Researcher: The target is HPr from Mycoplasmatota, a small phosphocarrier protein of bacterial sugar uptake, and the binder is a nanobody, numbered sequentially along its chain.

Target: MKEATFSIHYPYGMHARPATVLVAKANTFKSRITLTYRGNAVNMKSIMGVMSQGIPAKTPFKVAAEGVDEEAAILAIAGAIEDINSNL

Starting nanobody: QVQLQESGGGLVQAGGSLRLSCAASGRTFSRMTMGWFRQAPGKEREFVAAITASGGSTYDADSVKGRFAISRDNAKNTVYLQMNSLKPEDTAVYYCAALSRIPGGGGGDYKLYWGQGTQVTVSS

The predicted pose of the binder on its target:
């Protein structure tokens, strides 16, 4: 299992736009990918799950990947988040 | 910290091959997940390939699967991208990336490092 902590700097937080990008990226990997915020874990491959967390801007959340491609998944998600945060 | 320098880009005809290199500074190379991203003009940066810190496993994005191969040489602190059967749609700036664990930041804290990029142009 590989896990990392991230935040979204997009002003509305984990809103439809960043959530759509991240869910799409997560779905390209075979690993089980879990997003955890304030102790609540959701399937990161589910747009409804991710958006239901209501994560505010600049607020930490954890992403954990478990599977054959877990390191690739975390790297790709890290890259997608950096792109979101750089293109506000 | 970590500095990454890509090389090996250039102009190549469709169907051709190129090998990109990324030299990493520092002694933590063997502990980092390494990968390649690319960005075509007017597009978002796209994940291309990743290799585990140990080098035991690789992953290629669907768009390059079967054509590109990532590898690493931990003795030389270098990661490679072998690109075969190149297509015009592979034209982009290619970036080396490293995911490095932040000491003392807890189990999930990482820093993402980028190289400056190397241009690959595939002519038809």
């Amino acid at each position: 299992m590989k896990e990392a902590t991230f935040s979204i700097h997009y002003p509305y937080g984990m809103h439809a736009r960043p959530a759509t990008v991240l869910v799409a990226k997560a779905n390209t990997f075979k690993s089980r990918i879990t997003l955890t915020y304030r102790g609540n874990a959701v399937n990161m491959k589910s747009i409804m799950g991710v958006m239901s967390q209501g994560i505010p801007a600049k607020t930490p959340f954890k992403v954990a990947a478990e599977g054959v491609d877990e390191e690739a998944a975390i790297l790709a998600i890290a890259g997608a988040i950096e792109d979101i945060n750089s293109n506000l | 910290q970590v500095q990454l320098q890509e090389s090996g880009g250039g102009l190549v005809q469709a169907g051709g091959s190129l090998r990109l290199s990324c030299a990493a500074s520092g002694r933590t190379f063997s502990r980092m997940t390494m990968g390649w991203f690319r960005q075509a003009p007017g597009k978002e940066r796209e994940f291309v390939a990743a290799i585990t810190a140990s080098g035991g496993s690789t992953y290629d994005a669907d768009s390059v699967k079967g054509r590109f191969a990532i590898s690493r040489d931990n003795a030389k602190n270098t990661v490679y991208l072998q690109m075969n059967s190149l297509k015009p749609e592979d034209t982009a700036v290619y970036y080396c990336a490293a995911l490095s664990r932040i000491p003392g930041g807890g189990g999930g804290d990482y820093k993402l490092y980028w190289g400056q990029g190397t241009q690959v142009t595939v002519s038809s």

Where is the site?

Modeller: It centres on the target's helix from E71 to D83, where nonpolar side chains lie among acidic ones, and includes the strand from E3 to F6 and loop residues such as F29 and D69. All structures and binding effects here are computed predictions, and none is measured.

Researcher: What does T33H/I51K/G107L do to the nanobody? In CDR1, T33 hydrogen-bonds to target E71 and packs against E71 and L75. I51 in CDR2 grazes E71, and G107 in CDR3 has no steady partner.

Modeller: Predicted binding is weaker. The nanobody docks differently, with H33 against target G79, L107 against target T28 and K51 lacking any lasting contact. Losing the threonine's hydrogen bond may contribute.

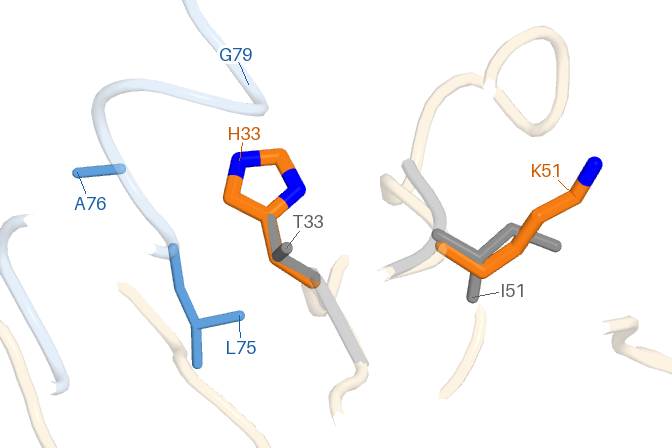
T33H and I51K near target L75, A76 and G79, with the old binder laid onto the new pose, old side chains gray, new ones orange and target residues blue. In every panel, a dashed line is a polar contact in that particular model; the text follows the consensus of the predictions, so the two can differ.

Researcher: And T33V/G107P/Y110K? Besides T33 and G107, it changes CDR3's Y110, which rests on target E3 and A4.

Modeller: Predicted affinity falls sharply, and no reliable pose emerges. Valine lacks threonine's hydroxyl, proline stiffens the loop and lysine replaces a packing ring, so any of them could be responsible.

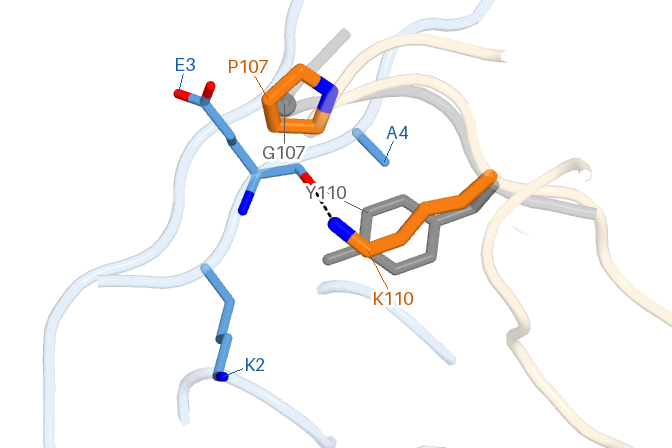
Y110K and G107P beside target K2, E3 and A4.

Researcher: How about G35P/L99D/G108D? G35 in CDR1 brushes target L75. In CDR3, L99 packs against target I74 and L75, and G108 shares a backbone hydrogen bond with target T5.

Modeller: It comes out far behind in the prediction, with no dependable placement. Aspartate probably suits that nonpolar patch poorly, though the substitutions cannot be separated.

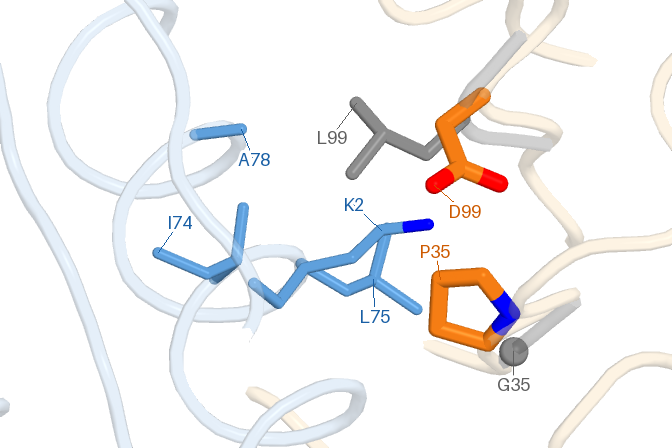
L99D and G35P laid onto the earlier pose, by target I74, L75 and A78.

Researcher: Take I51P/D109N/L112D. I51 only grazes target E71, and CDR3's D109 only grazes target T5, while nearby L112 lies against target A78 and E82.

Modeller: Computed binding goes down steeply, and the docking is uncertain. D112 would bring a negative charge toward the acidic E82, and proline could disturb the nanobody's strand at 51.

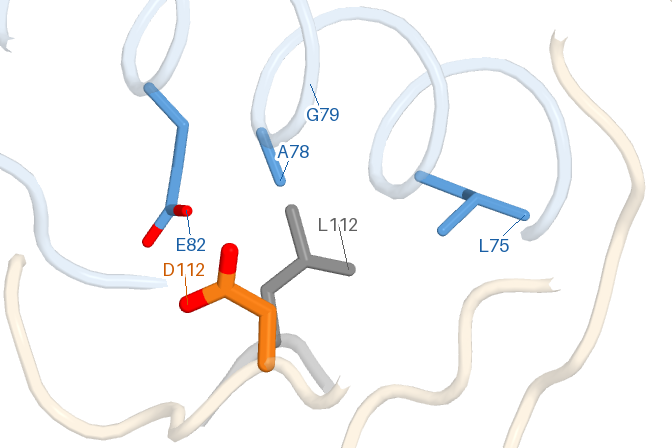
L112D laid onto the earlier pose, by target L75, A78, G79 and E82.

Researcher: What about L99N alone, replacing the leucine on target I74 and L75?

Modeller: That is predicted to be very harmful, leaving no convincing pose. Asparagine is close to leucine in size but polar, which suggests this patch needs a hydrophobic partner.

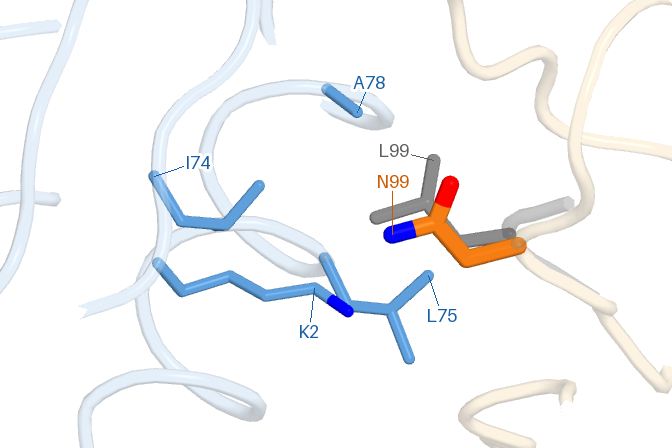
L99N laid onto the earlier pose, by target I74, L75 and A78.

Researcher: And G35I, where the glycine just reaches target L75?

Modeller: Predicted binding is much weaker, with no trustworthy arrangement. Having no side chain, glycine probably leaves room for L75 that isoleucine would take away.

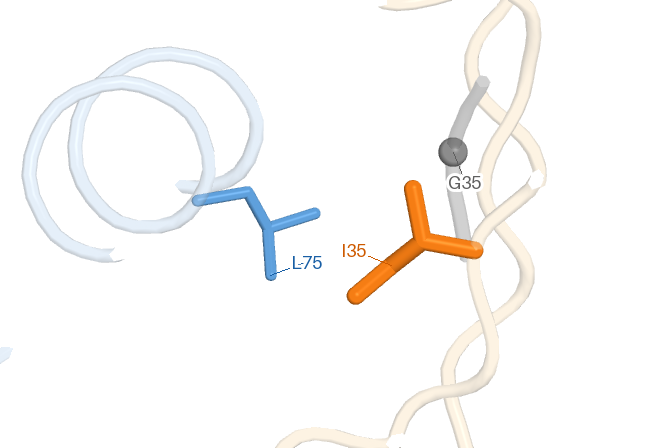
G35I next to target L75.

Researcher: How does G35Q/Y59D/L112I fare? G35 is near target L75, CDR2's Y59 packs against target D69 and A72, and L112 meets target A78 and E82.

Modeller: Predicted affinity drops a long way, and the pose is unresolved. Glutamine may crowd position 35, and D59 would face the like charge of target D69. The isoleucine's own effect is unknown.

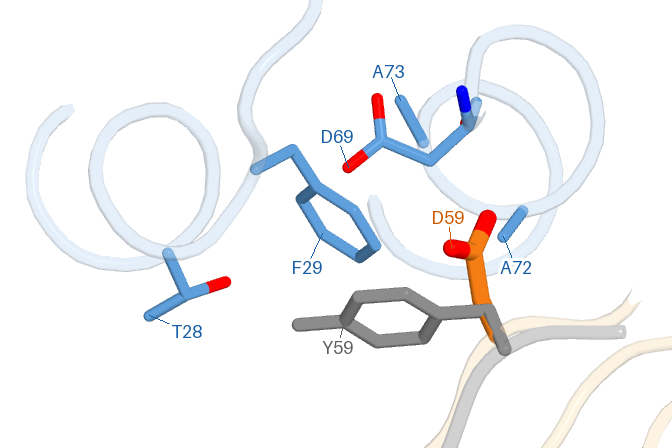
Y59D laid onto the earlier pose, by target F29, D69 and A72.

Researcher: Consider T52F. This CDR2 threonine leans on target E71.

Modeller: The variant comes out far behind in the prediction, even though F52 reaches target D69, E71 and A72. The contacts don't explain this, although a large nonpolar ring may be a poor neighbour for carboxylates.

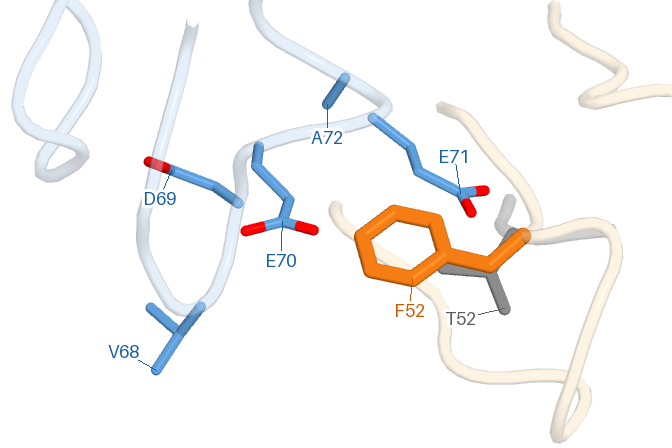
T52F among target D69, E71 and A72.

Researcher: What of T33V/A97W/L112Y? T33 holds target E71 and L75, A97 at the base of CDR3 skims L75, and L112 touches target A78 and E82.

Modeller: Together they are predicted to be very harmful, and no pose is credible. Tryptophan may be too bulky beside L75, but the other substitutions could also be at fault.

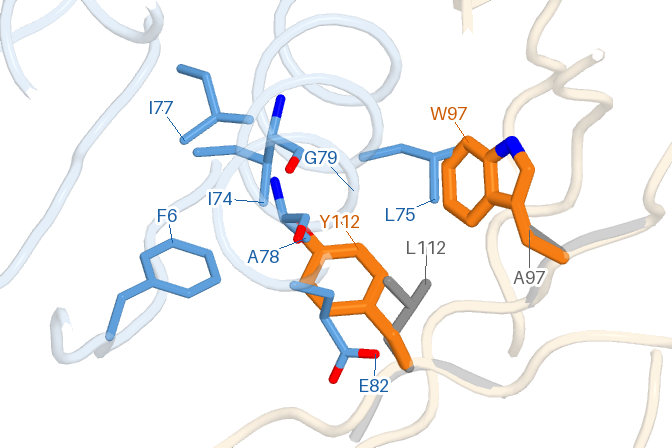
L112Y and A97W laid onto the earlier pose, by target L75, A78 and E82.

Researcher: And L99M, at the leucine facing target I74 and L75?

Modeller: It is predicted to be harmless, with about the same binding, and is not kept. Flexible, nonpolar methionine covers the same residues, which probably accounts for the tolerance. Elsewhere, binder T33 loses target L75, binder A53 loses its backbone hydrogen bond to target E71, and binder Y110 leaves target E3.

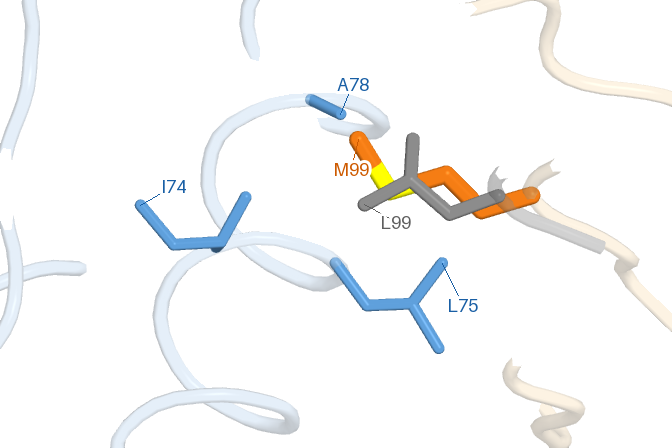
M99, from L99M, against target I74, L75 and A78.

Researcher: What happens with L99I, swapping that same leucine on target I74 and L75 for its isomer?

Modeller: Computed binding goes far down. The pose changes, putting I99 on target A72, L75 and A76. Isoleucine branches right next to the backbone, unlike leucine and methionine, so shape seems to matter as well as hydrophobicity.

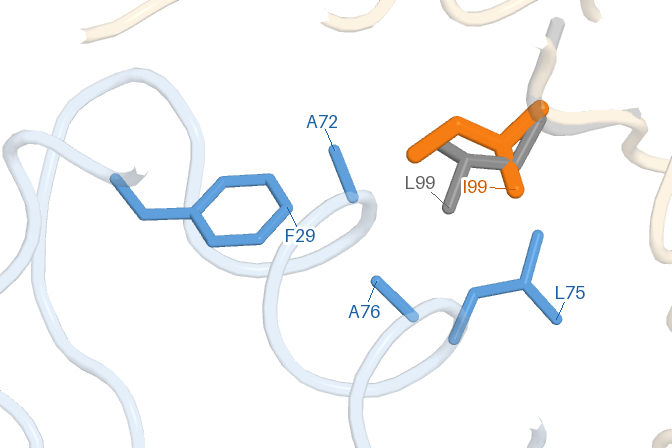
L99I by target A72, L75 and A76, with the old binder laid onto the new pose.

Researcher: How about G107N/Y110Q/L112R, all in CDR3? G107 has no regular contact, Y110 lies on target E3 and A4, and L112 on target A78 and E82.

Modeller: Predicted binding is far weaker, without a reliable pose. Arginine could in principle pair with E82, but trading packing side chains for polar ones plausibly costs more.

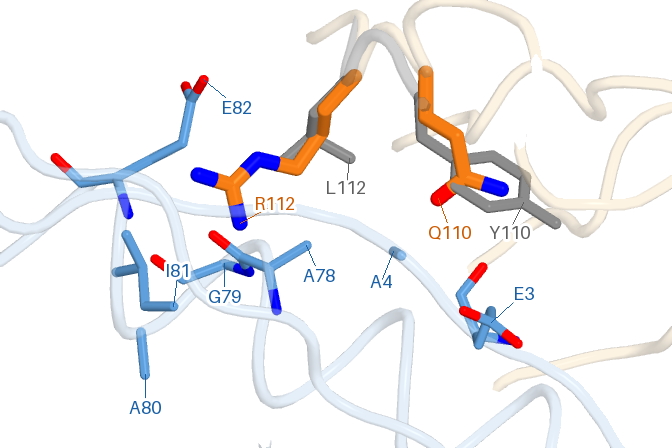
Y110Q and L112R laid onto the earlier pose, by target E3, A4, A78 and E82.

Researcher: And Y59M, replacing the ring on target D69 and A72?

Modeller: Predicted affinity falls. In a different pose, M59 packs against target F6 and E82 and makes a backbone hydrogen bond to E82. The flat ring may help hold the original orientation.

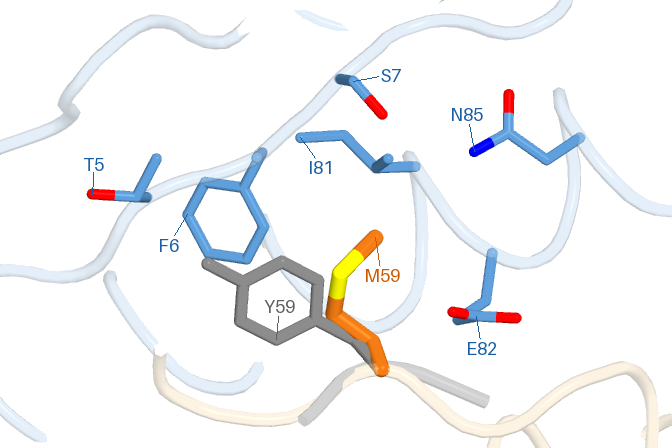
Y59M by target F6 and E82, with the old binder laid onto the new pose.

Researcher: What about L112F? The starting design is still the running best, with this leucine against target A78 and E82.

Modeller: It comes out ahead in the prediction and becomes the running best. F112 keeps those partners and adds target L75 and G79, so the ring probably covers the helix more fully. In the binder's framework, R45 gains a backbone hydrogen bond to target K25, F47 reaches target A72, and K65 comes near the like-charged target K30. Binder T33 loses its packing on target E71 and L75, and binder A53 its hydrogen bond to E71.

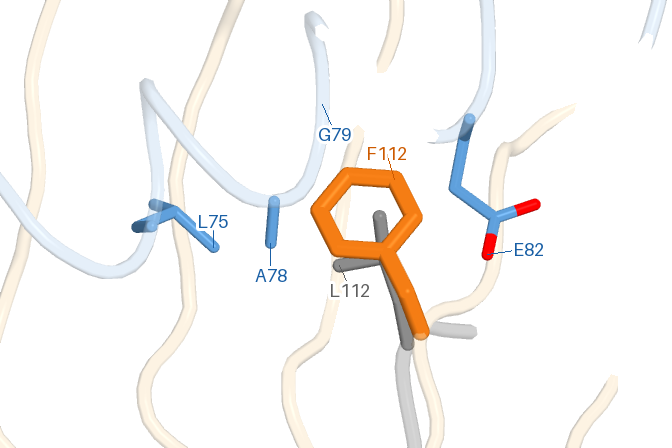
L112F against target L75, A78, G79 and E82.

Researcher: From there, what does F112Y do to the ring lying on target L75, A78, G79 and E82?

Modeller: Computed binding goes down heavily, and no convincing pose remains. The only addition is a hydroxyl, which presumably lacks room or a hydrogen-bonding partner there.

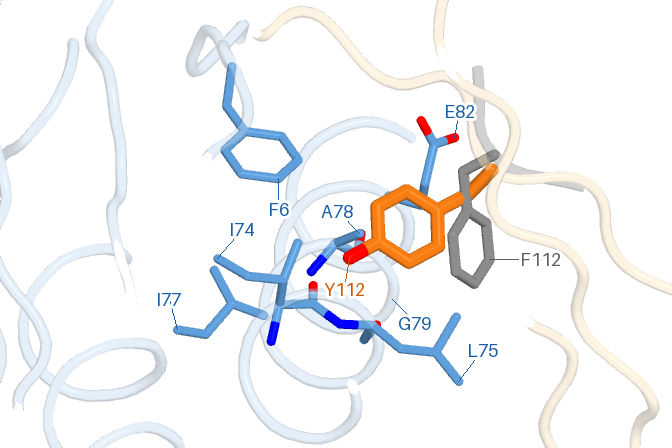
F112Y laid onto the earlier pose, by target L75, A78, G79 and E82.

Researcher: And A53V/Y59F/S100R on the L112F design? A53 in CDR2 and S100 in CDR3 have no steady contacts here, while Y59 rests on target D69 and A72.

Modeller: Predicted binding is stronger, making this the running best. The V53 backbone hydrogen-bonds to target E71, F59 adds target V68 to the tyrosine's partners, and binder T33 regains target L75. R100 finds no lasting partner. Closer packing around CDR2 may explain the gain, but no single substitution can be credited.

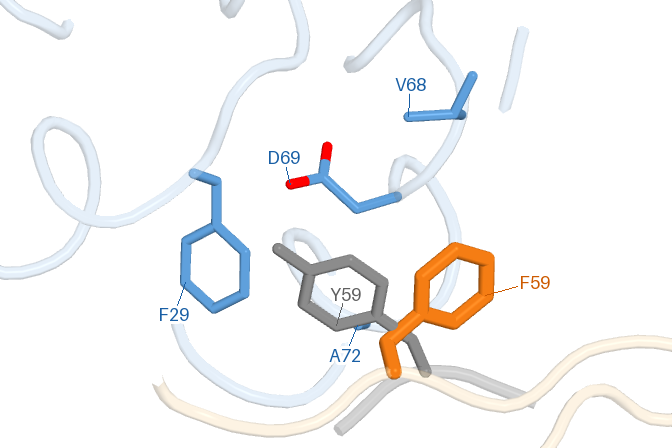
Y59F beside target F29, V68, D69 and A72.

Researcher: What does adding G108P do? The glycine's backbone hydrogen-bonds to that of target T5.

Modeller: Predicted affinity rises, and the substitution joins the running best. P108 has no steady target contact, but binder D109 now packs against target A4 and hydrogen-bonds to the backbone of target T5, while binder R101 bonds to the backbone of target E3. Binder Y110 leaves A4. Proline may stiffen this glycine-rich loop into a shape that suits the strand.

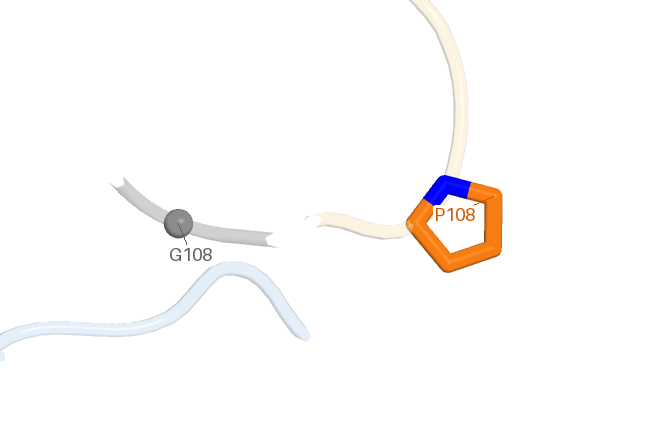
G108P, with the old binder laid onto the new pose and no target residue close enough to draw.

Researcher: And Y110F? In the running best, the tyrosine packs against target F6 and hydrogen-bonds to target E82.

Modeller: That is predicted to be very harmful. F110 touches target A4 and F6 but has no hydroxyl to offer E82, and that missing bond is the likely cause.

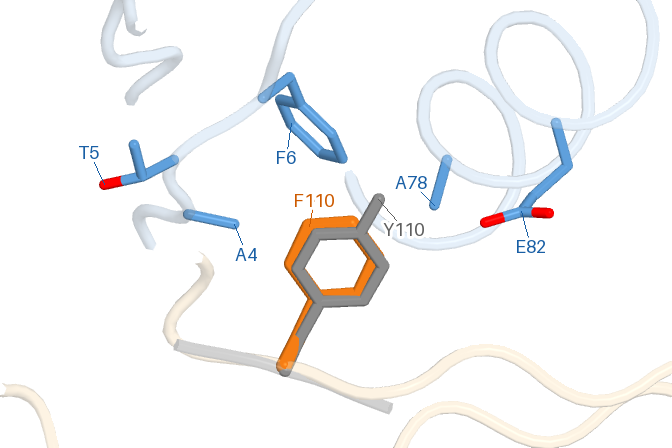
Y110F near target A4, F6 and E82.

Researcher: Which design is best overall?

Modeller: The one carrying A53V/Y59F/S100R/G108P/L112F. Its predicted binding is far stronger than the start's, and its interface is modelled with confidence.

Final nanobody: QVQLQESGGGLVQAGGSLRLSCAASGRTFSRMTMGWFRQAPGKEREFVAAITVSGGSTFDADSVKGRFAISRDNAKNTVYLQMNSLKPEDTAVYYCAALRRIPGGGGPDYKFYWGQGTQVTVSS

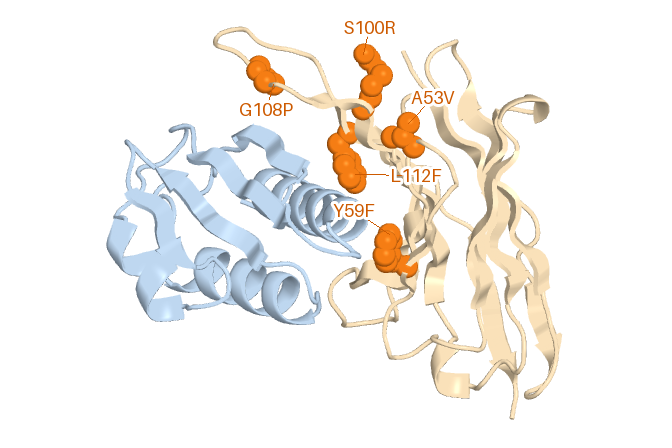
The final complex, with the target pale blue, the binder pale orange and the side chains that differ from the start as orange spheres.

Researcher: So what does this target want from a binder?

Modeller: The predictions favor nonpolar cover for the target's helix around A72, L75, A76, A78 and G79. The binder supplies it through framework F37, F47 and W114, leucine or methionine at 99, phenylalanine at 112 and an aromatic ring at 59. Around that patch, they favor polar partners for the target's acids: binder T33 and the V53 backbone for E71, the Y110 hydroxyl for E82, and R45 for D83. Proline at binder 108 is favored too, with R101 and D109 holding the target's strand.

They disfavor bulk at binder 35 and 52, a polar residue or isoleucine at 99, methionine at 59, tyrosine at 112 and phenylalanine at 110. Even a hydroxyl has to match its surroundings, being favored at 110, where it bonds to target E82, and disfavored at 112, against the helix face.